An isoleucine on a strand of HypA, the hydrogenase maturation nickel metallochaperone from Erythrobacteraceae, offered a hydrophobic foothold to the nanobody studied here. All structures and binding effects are model predictions, and experiments might show otherwise.

Target sequence: MHETGIVRGLVRHLDALAQDAGAIAIDRVHVSLGALSQFSPAHFREHFEEEIEGTIAQGAQLEIEEASDPADPDALHVVIRSVDLDIPDDAS

Starting nanobody: QVQLVETGGGLVQAGGSLRLSCATSGFSLKKYIAGWYRQAPGKERELVASINVVDNAYYADSVKGRFTISRDNAKNTISLEMNSLKPDDTAVYYCNIRKAGGRDDSNWGQGTQVTVSS

Here is the predicted structure of the unmutated complex.
């Protein structure tokens, strides 16, 4: 399994989401590590923090949830649960 | 030892232009969200413009089309070009840096006065 490729895909998705929303930055990302995803929280955090450097997600706080059920439909995946965007107040 | 110093303020007639500059030192500017805020007497400080780590710029509706924020990471400067100035633009202007993530580690300059006469 190529962990860098998985994290790069997630970061590209976050970048597109933030751009579409007109966000200045991403403040927080909440991910769930599937029971069979083969990521530890520390391993995922290391890759994630490396990949967000120089992107709109730089500085985002990462919240990691470990799922425990290997029968879950998402057990093999890393799932983004929520994203907090920094959107300028004066958009009106 | 983070320092931010604003220059370029002054008195100008309505319709005129000014260019504000913010000299930064003690940190790597490219890693921060930079911005210009202003505060008129008796009012809350408000965002005027910001520029993020990928150089996307955002503007308050009241200044959009008239003001331009920029930064030069090699020269450690943040600039605000202000055109078509109105008396309502009168305020003390502050430059600012901050990180994403909701952390309150903002750093502010001392401010520069901009006064626009009618």
């Amino acid at each position: 399994m190529h962990e860098t490729g998985i994290v790069r895909g997630l970061v590209r998705h976050l970048d597109a989401l933030a751009q579409d929303a007109g966000a200045i930055a991403i403040d927080r990302v909440h991910v769930s590590l599937g029971a069979l995803s083969q990521f530890s929280p520390a391993h995922f955090r290391e890759h994630f923090e490396e990949e967000i450097e120089g992107t709109i997600a730089q500085g985002a706080q990462l919240e990691i949830e470990e799922a425990s059920d290997p029968a879950d439909p998402d057990a093999l995946h890393v799932v983004i649960r929520s994203v907090d965007l920094d959107i300028p107040d004066d958009a009106s | 030892q983070v320092q931010l110093v604003e220059t370029g303020g002054g008195l100008v007639q309505a319709g005129g232009s000014l260019r504000l500059s913010c000299a930064t030192s003690g940190f790597s500017l490219k890693k921060y969200i930079a911005g210009w805020y202003r505060q008129a007497p008796g009012k809350e400080r408000e965002l005027v413009a910001s520029i993020n780590v990928v150089d996307n710029a955002y503007y308050a509706d009241s200044v959009k089309g008239r003001f331009t924020i920029s930064r030069d990471n090699a020269k450690n400067t943040i600039s605000l070009e202000m055109n078509s100035l109105k008396p309502d633009d009168t305020a003390v202007y502050y430059c600012n840096i901050r990180k994403a993530g909701g952390r309150d580690d903002s750093n502010w300059g001392q401010g520069t006065q901009v006064t626009v006469s009618s």

Residues are numbered sequentially along each chain, without an antibody numbering scheme. In the starting model, the target's Ile24 lay against the binder's Ile33, Asn52 and Tyr58, with Asn52 also hydrogen bonding to its backbone. Nearby, the binder's Val54 rested on the target's Thr55. The binder's CDR3 loop reached the target's Asp27, Gly59, Gln61 and Asp86. Each mutant was made from the best design so far and compared with it.

## Mutant 1

G101L, in CDR3, underperformed the starting design in silico by a wide margin. The glycine's backbone had hydrogen bonded to the target's Asp27 and Gln61, whereas the leucine mutant could not be placed reliably. Glycine allows close approaches and unusual backbone angles, which leucine may have prevented.

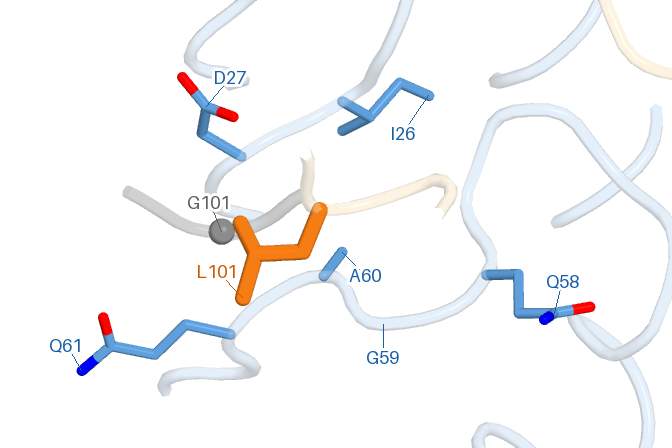
G101L beside the target's Asp27, Gly59 and Gln61, with the old side chain gray, the new one orange and target residues blue. In every panel, a dashed line is a polar contact in that particular model; the text goes by what most predictions agree on, which may be fewer bonds.

## Mutant 2

A100L, also in CDR3, fell far short of the starting design in silico. Alanine had nestled against the target's Gly59, and leucine left the binding pose uncertain. A spot so close to the target's backbone probably had little room for a branched side chain.

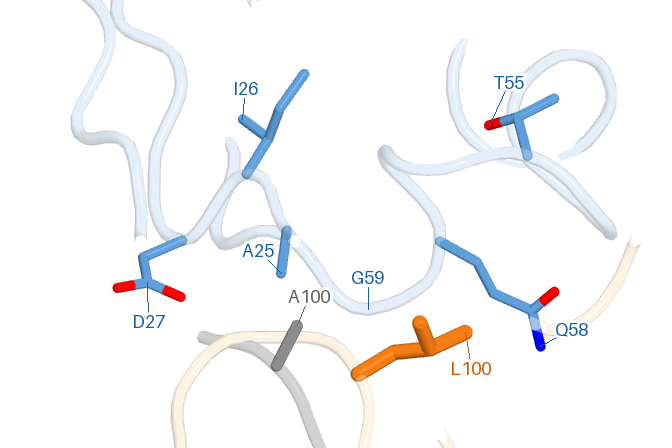
A100L near the target's Ile26, Gln58 and Gly59.

## Mutant 3

The CDR3 pair R98K and G102R underperformed in silico. Lysine preserved the salt bridge that arginine had made with the target's Asp86. Gly102 had grazed the target's Asp27, while arginine there found no lasting partner. The cost could not be assigned to either replacement alone.

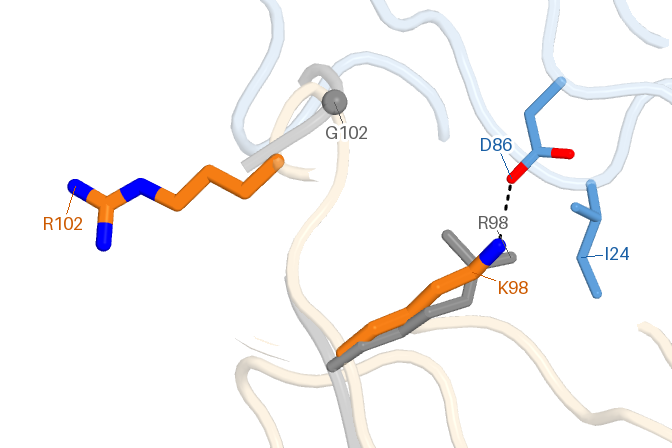
R98K and G102R, with the target's Ile24 and Asp86.

## Mutant 4

S50I, in CDR2, outperformed the starting design in silico and was carried forward. Serine had scarcely reached the target's Ile24, but isoleucine packed against it. The larger, nonpolar side chain plausibly covered hydrophobic surface that serine had left exposed.

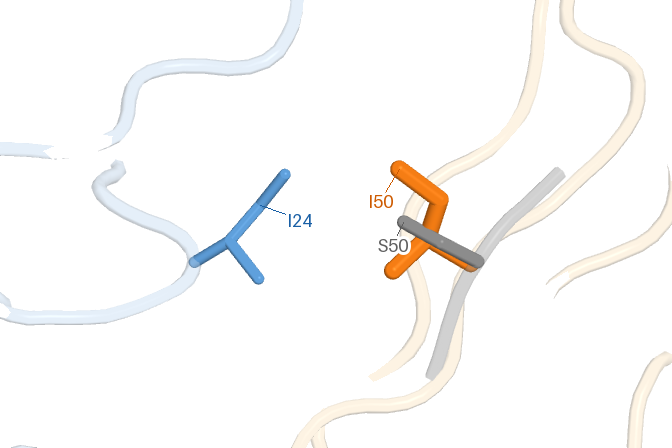
S50I next to the target's Ile24.

## Mutant 5

With G101F, the design underperformed heavily in silico. Phenylalanine leaned on the target's Gln61, but the glycine's backbone hydrogen bonds were gone. The binder's Ile33 also left the target's Ile24, and its Ala100 left the target's Gly59, suggesting that the ring had shifted the nanobody.

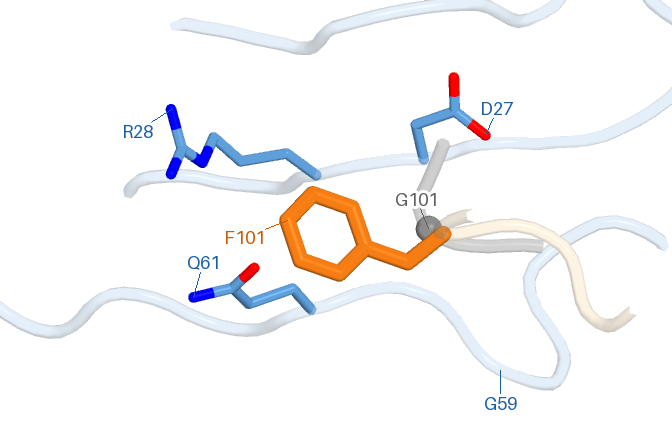
G101F among the target's Asp27, Arg28, Gly59 and Gln61.

## Mutant 6

G101S underperformed the best design so far in silico. Serine touched the target's Gln61 without keeping the backbone hydrogen bonds to that residue or to Asp27. Even a small side chain seemed to disturb the loop's fit.

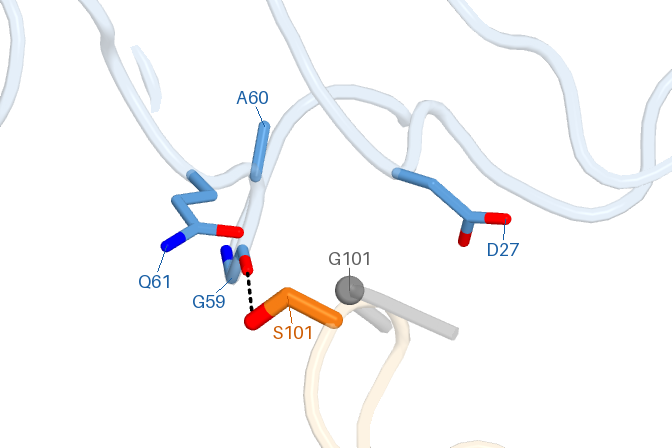
G101S near the target's Asp27, Gly59 and Gln61.

## Mutant 7

For G101D, the in silico underperformance was large. Aspartate kept the backbone hydrogen bond to the target's Gln61 but lost the one to Asp27. The binder's Tyr58 and Ala100 also parted from the target's Gly22 and Gly59, respectively. Repulsion from Asp27 may have added to the cost of having a side chain here.

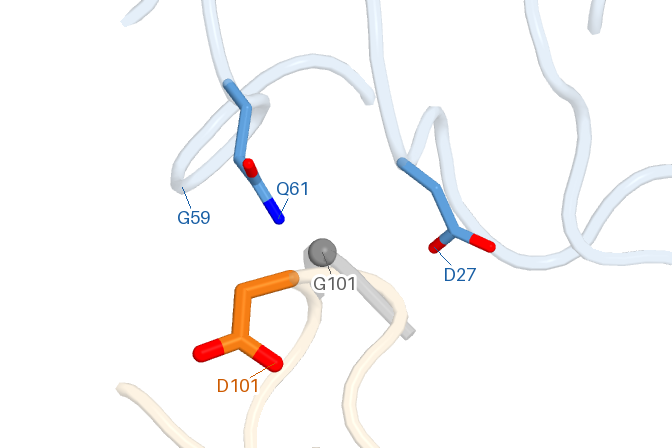
G101D with the target's Asp27, Gly59 and Gln61.

## Mutant 8

Together, K31D in CDR1 and Y58M in CDR2 outperformed the best design so far in silico, and both were kept. Lysine had only brushed the target's Gln58, whereas aspartate hydrogen bonded to it, despite lying near the like-charged Glu53 of the target.

Methionine gave up tyrosine's hydrogen bond to the backbone of the target's Ala23 and packed along Gly22, Ala23, Ile24 and Pro88. Its flexible chain may have suited that largely nonpolar surface, though either replacement could have supplied the gain.

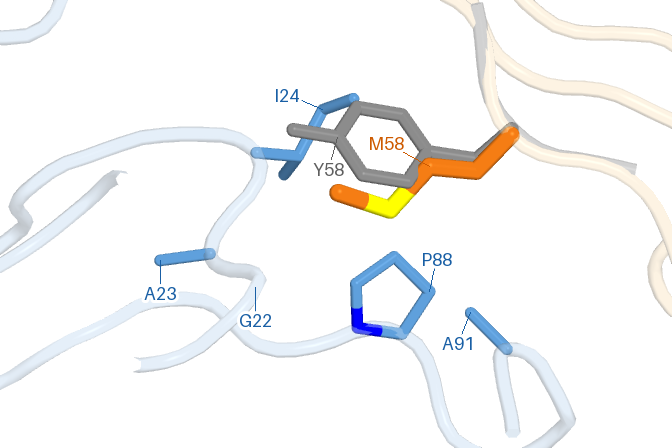
Y58M against the target's Gly22, Ala23, Ile24 and Pro88.

## Mutant 9

I50R underperformed badly in silico. Isoleucine had packed against the target's Ile24, and with arginine no dependable pose emerged. A long, charged side chain was probably a poor match for this hydrophobic spot.

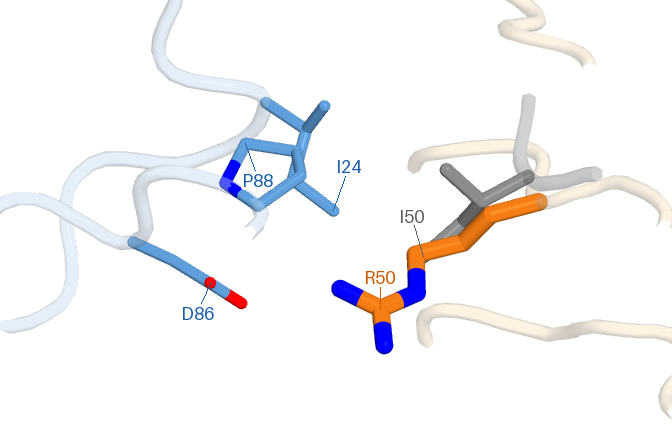
I50R near the target's Ile24, Asp86 and Pro88.

## Mutant 10

Combining D31E with A100Y gave a mutant that greatly underperformed in silico. The longer glutamate lost aspartate's hydrogen bond to the target's Gln58. Tyrosine kept alanine's contact with the target's Gly59 and also reached Gln61, but a backbone hydrogen bond that the binder's Gly102 had been making to the target's Asp27 disappeared. The lost CDR1 bond, crowding in CDR3, or both could have been responsible.

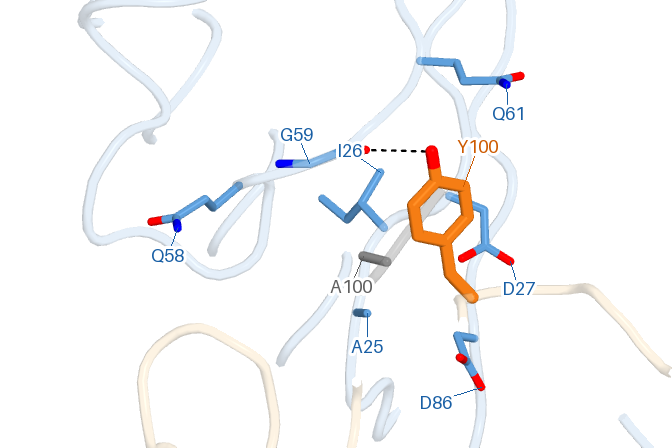
A100Y beside the target's Asp27, Gly59 and Gln61.

## Mutant 11

K99E, in CDR3, outperformed the best design so far in silico and took its place. Neither lysine nor glutamate made steady contact with the target. The new contacts arose elsewhere, at the target's terminal Ser92: the binder's Met58 packed against it, Tyr59 formed a backbone-to-backbone hydrogen bond, and framework Lys64 hydrogen bonded to it. How the charge reversal brought this about was unclear.

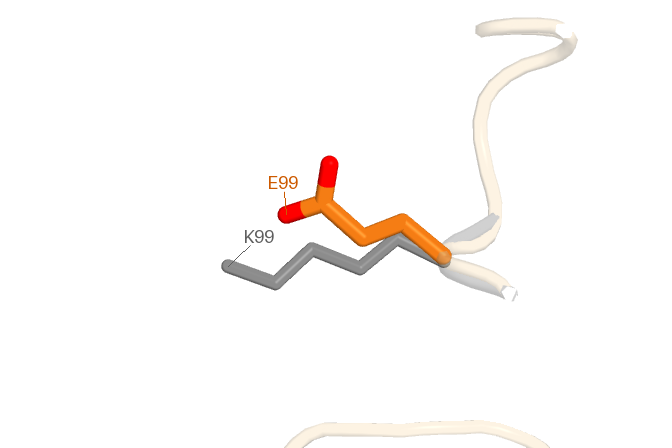
K99E, with no target residue close enough to be drawn.

## Mutant 12

G102A substantially underperformed in silico. The glycine's backbone hydrogen bond to the target's Asp27 dwindled to a glancing contact, and the binder's Arg103 lost its hydrogen bond to the backbone of the target's Gly59. One added methyl group was apparently enough to alter the loop.

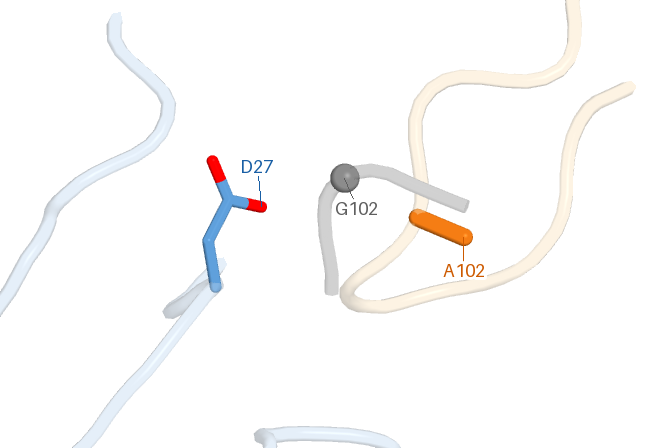
G102A next to the target's Asp27.

## Mutant 13

The replacement D31G underperformed by a large margin in silico. Glycine could not supply aspartate's side-chain hydrogen bond to the target's Gln58. The contacts with the target's Ser92 also vanished, and the binder's Asp61 came near the like-charged Asp90 of the target. This suggested that Asp31 helped hold the overall pose.

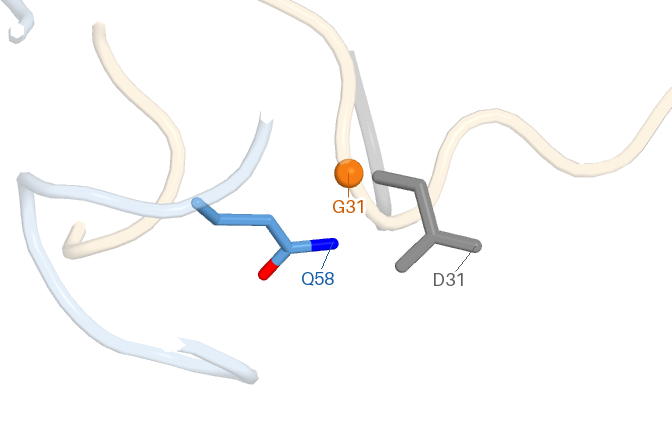
D31G beside the target's Gln58.

## Mutant 14

In silico, G101Q strongly underperformed the best design so far. Glycine had been hydrogen bonding through its backbone to the target's Asp27, and the glutamine mutant had no convincing pose. A neutral polar side chain seemed no easier to accommodate than leucine.

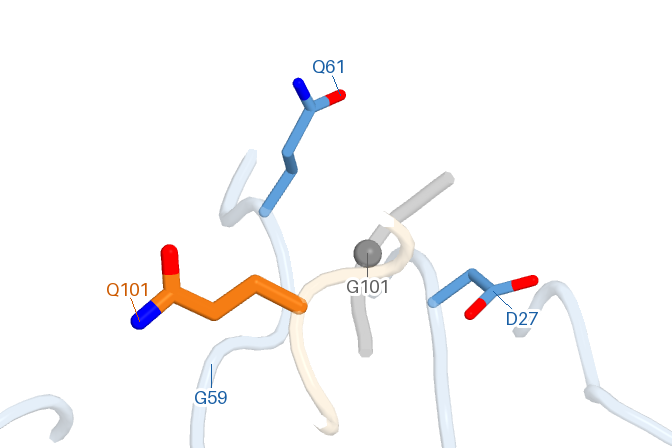
G101Q near the target's Asp27, Gly59 and Gln61.

## Mutant 15

G102D underperformed sharply in silico. Aspartate lost the glycine's backbone hydrogen bond to the target's Asp27 and made no stable contact. The binder's Arg103 left the backbone of the target's Gly59, instead forming a salt bridge with Asp27 and packing against Asp86. These new contacts evidently did not compensate for the rearrangement.

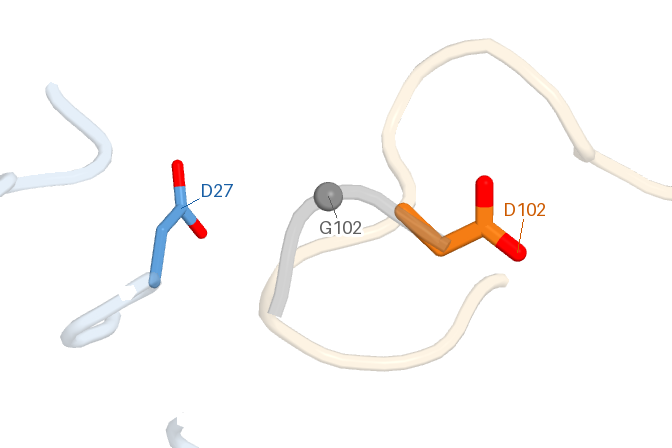
G102D with the target's Asp27.

## Mutant 16

V54P, in CDR2, was far behind the best design so far in silico. Valine had packed on the target's Thr55, while the proline mutant's placement was uncertain. Proline restricts the backbone and lacks an amide hydrogen, so it may have distorted the loop.

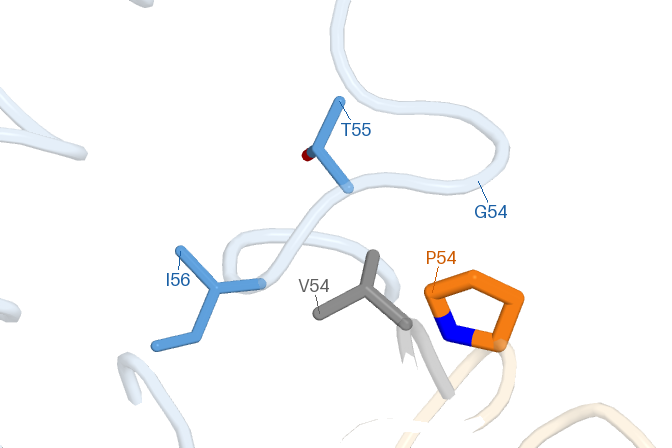
V54P by the target's Gly54, Thr55 and Ile56.

## Mutant 17

The G101R mutant underperformed severely in silico. Where glycine had hydrogen bonded to the target's Asp27, arginine yielded no trustworthy pose. Its charge could in principle complement that aspartate, but room and backbone shape probably mattered more.

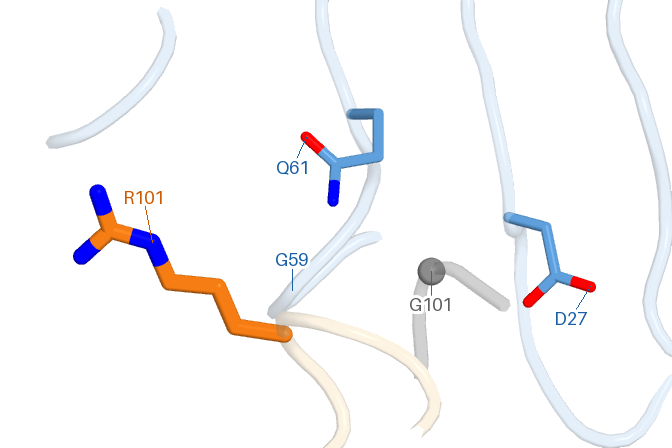
G101R laid onto the earlier design's pose, near the target's Asp27, Gly59 and Gln61.

## Mutant 18

G101D, tried again on the newer background, underperformed by a wide margin in silico. This time the complex could not be modelled with confidence, leaving no reliable counterpart to the glycine's bond with the target's Asp27. The replacements kept in the meantime had not made aspartate tolerable here.

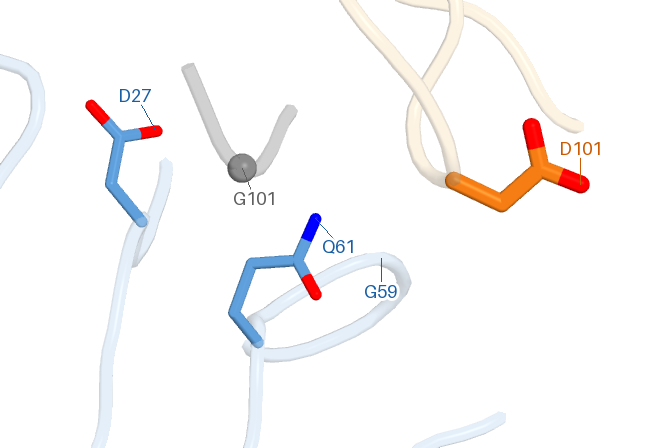
G101D laid onto the earlier design's pose, beside the target's Asp27, Gly59 and Gln61.

## The resulting design

The best design overall was mutant 11, carrying K31D, S50I, Y58M and K99E. It far outperformed the starting nanobody in silico, and its interface was predicted with confidence.

Final sequence: QVQLVETGGGLVQAGGSLRLSCATSGFSLKDYIAGWYRQAPGKERELVAIINVVDNAMYADSVKGRFTISRDNAKNTISLEMNSLKPDDTAVYYCNIREAGGRDDSNWGQGTQVTVSS

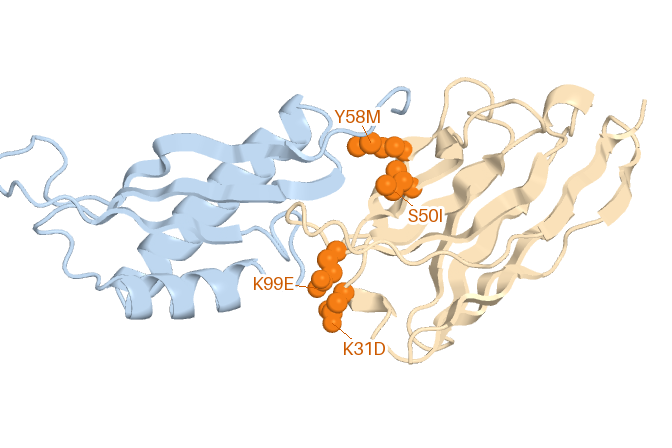
The whole final complex, with the target pale blue, the binder pale orange and side chains that differ from the start as orange spheres.

## What the target wants from a binder

The predictions favored nonpolar cover for the target's Ile24. The binder's Ile50 and Met58 provided it, with Asn52 hydrogen bonding to the same residue's backbone and Val54 resting on the target's Thr55. Arginine at binder position 50 and proline at 54 were strongly disfavored.

Along the target's Asp27 and Gly59, the models preferred a compact CDR3 that could bond through its backbone: alanine at 100 and glycines at 101 and 102. Every side chain tried at 101 did worse, as did alanine and aspartate at 102 and leucine at 100.

Around these regions, the favored design paired the binder's Asp31 with the target's Gln58, Arg98 with the target's Asp86, and Arg103 with the backbone of the target's Gly59. Glu99 was preferred to lysine without touching the target, and came with contacts from the binder's Met58, Tyr59 and Lys64 to the target's Ser92. Overall, the predictions favored filling space beside the target's Ile24, keeping the hydrogen bond to its Gln58, and avoiding added bulk at binder positions 100 to 102.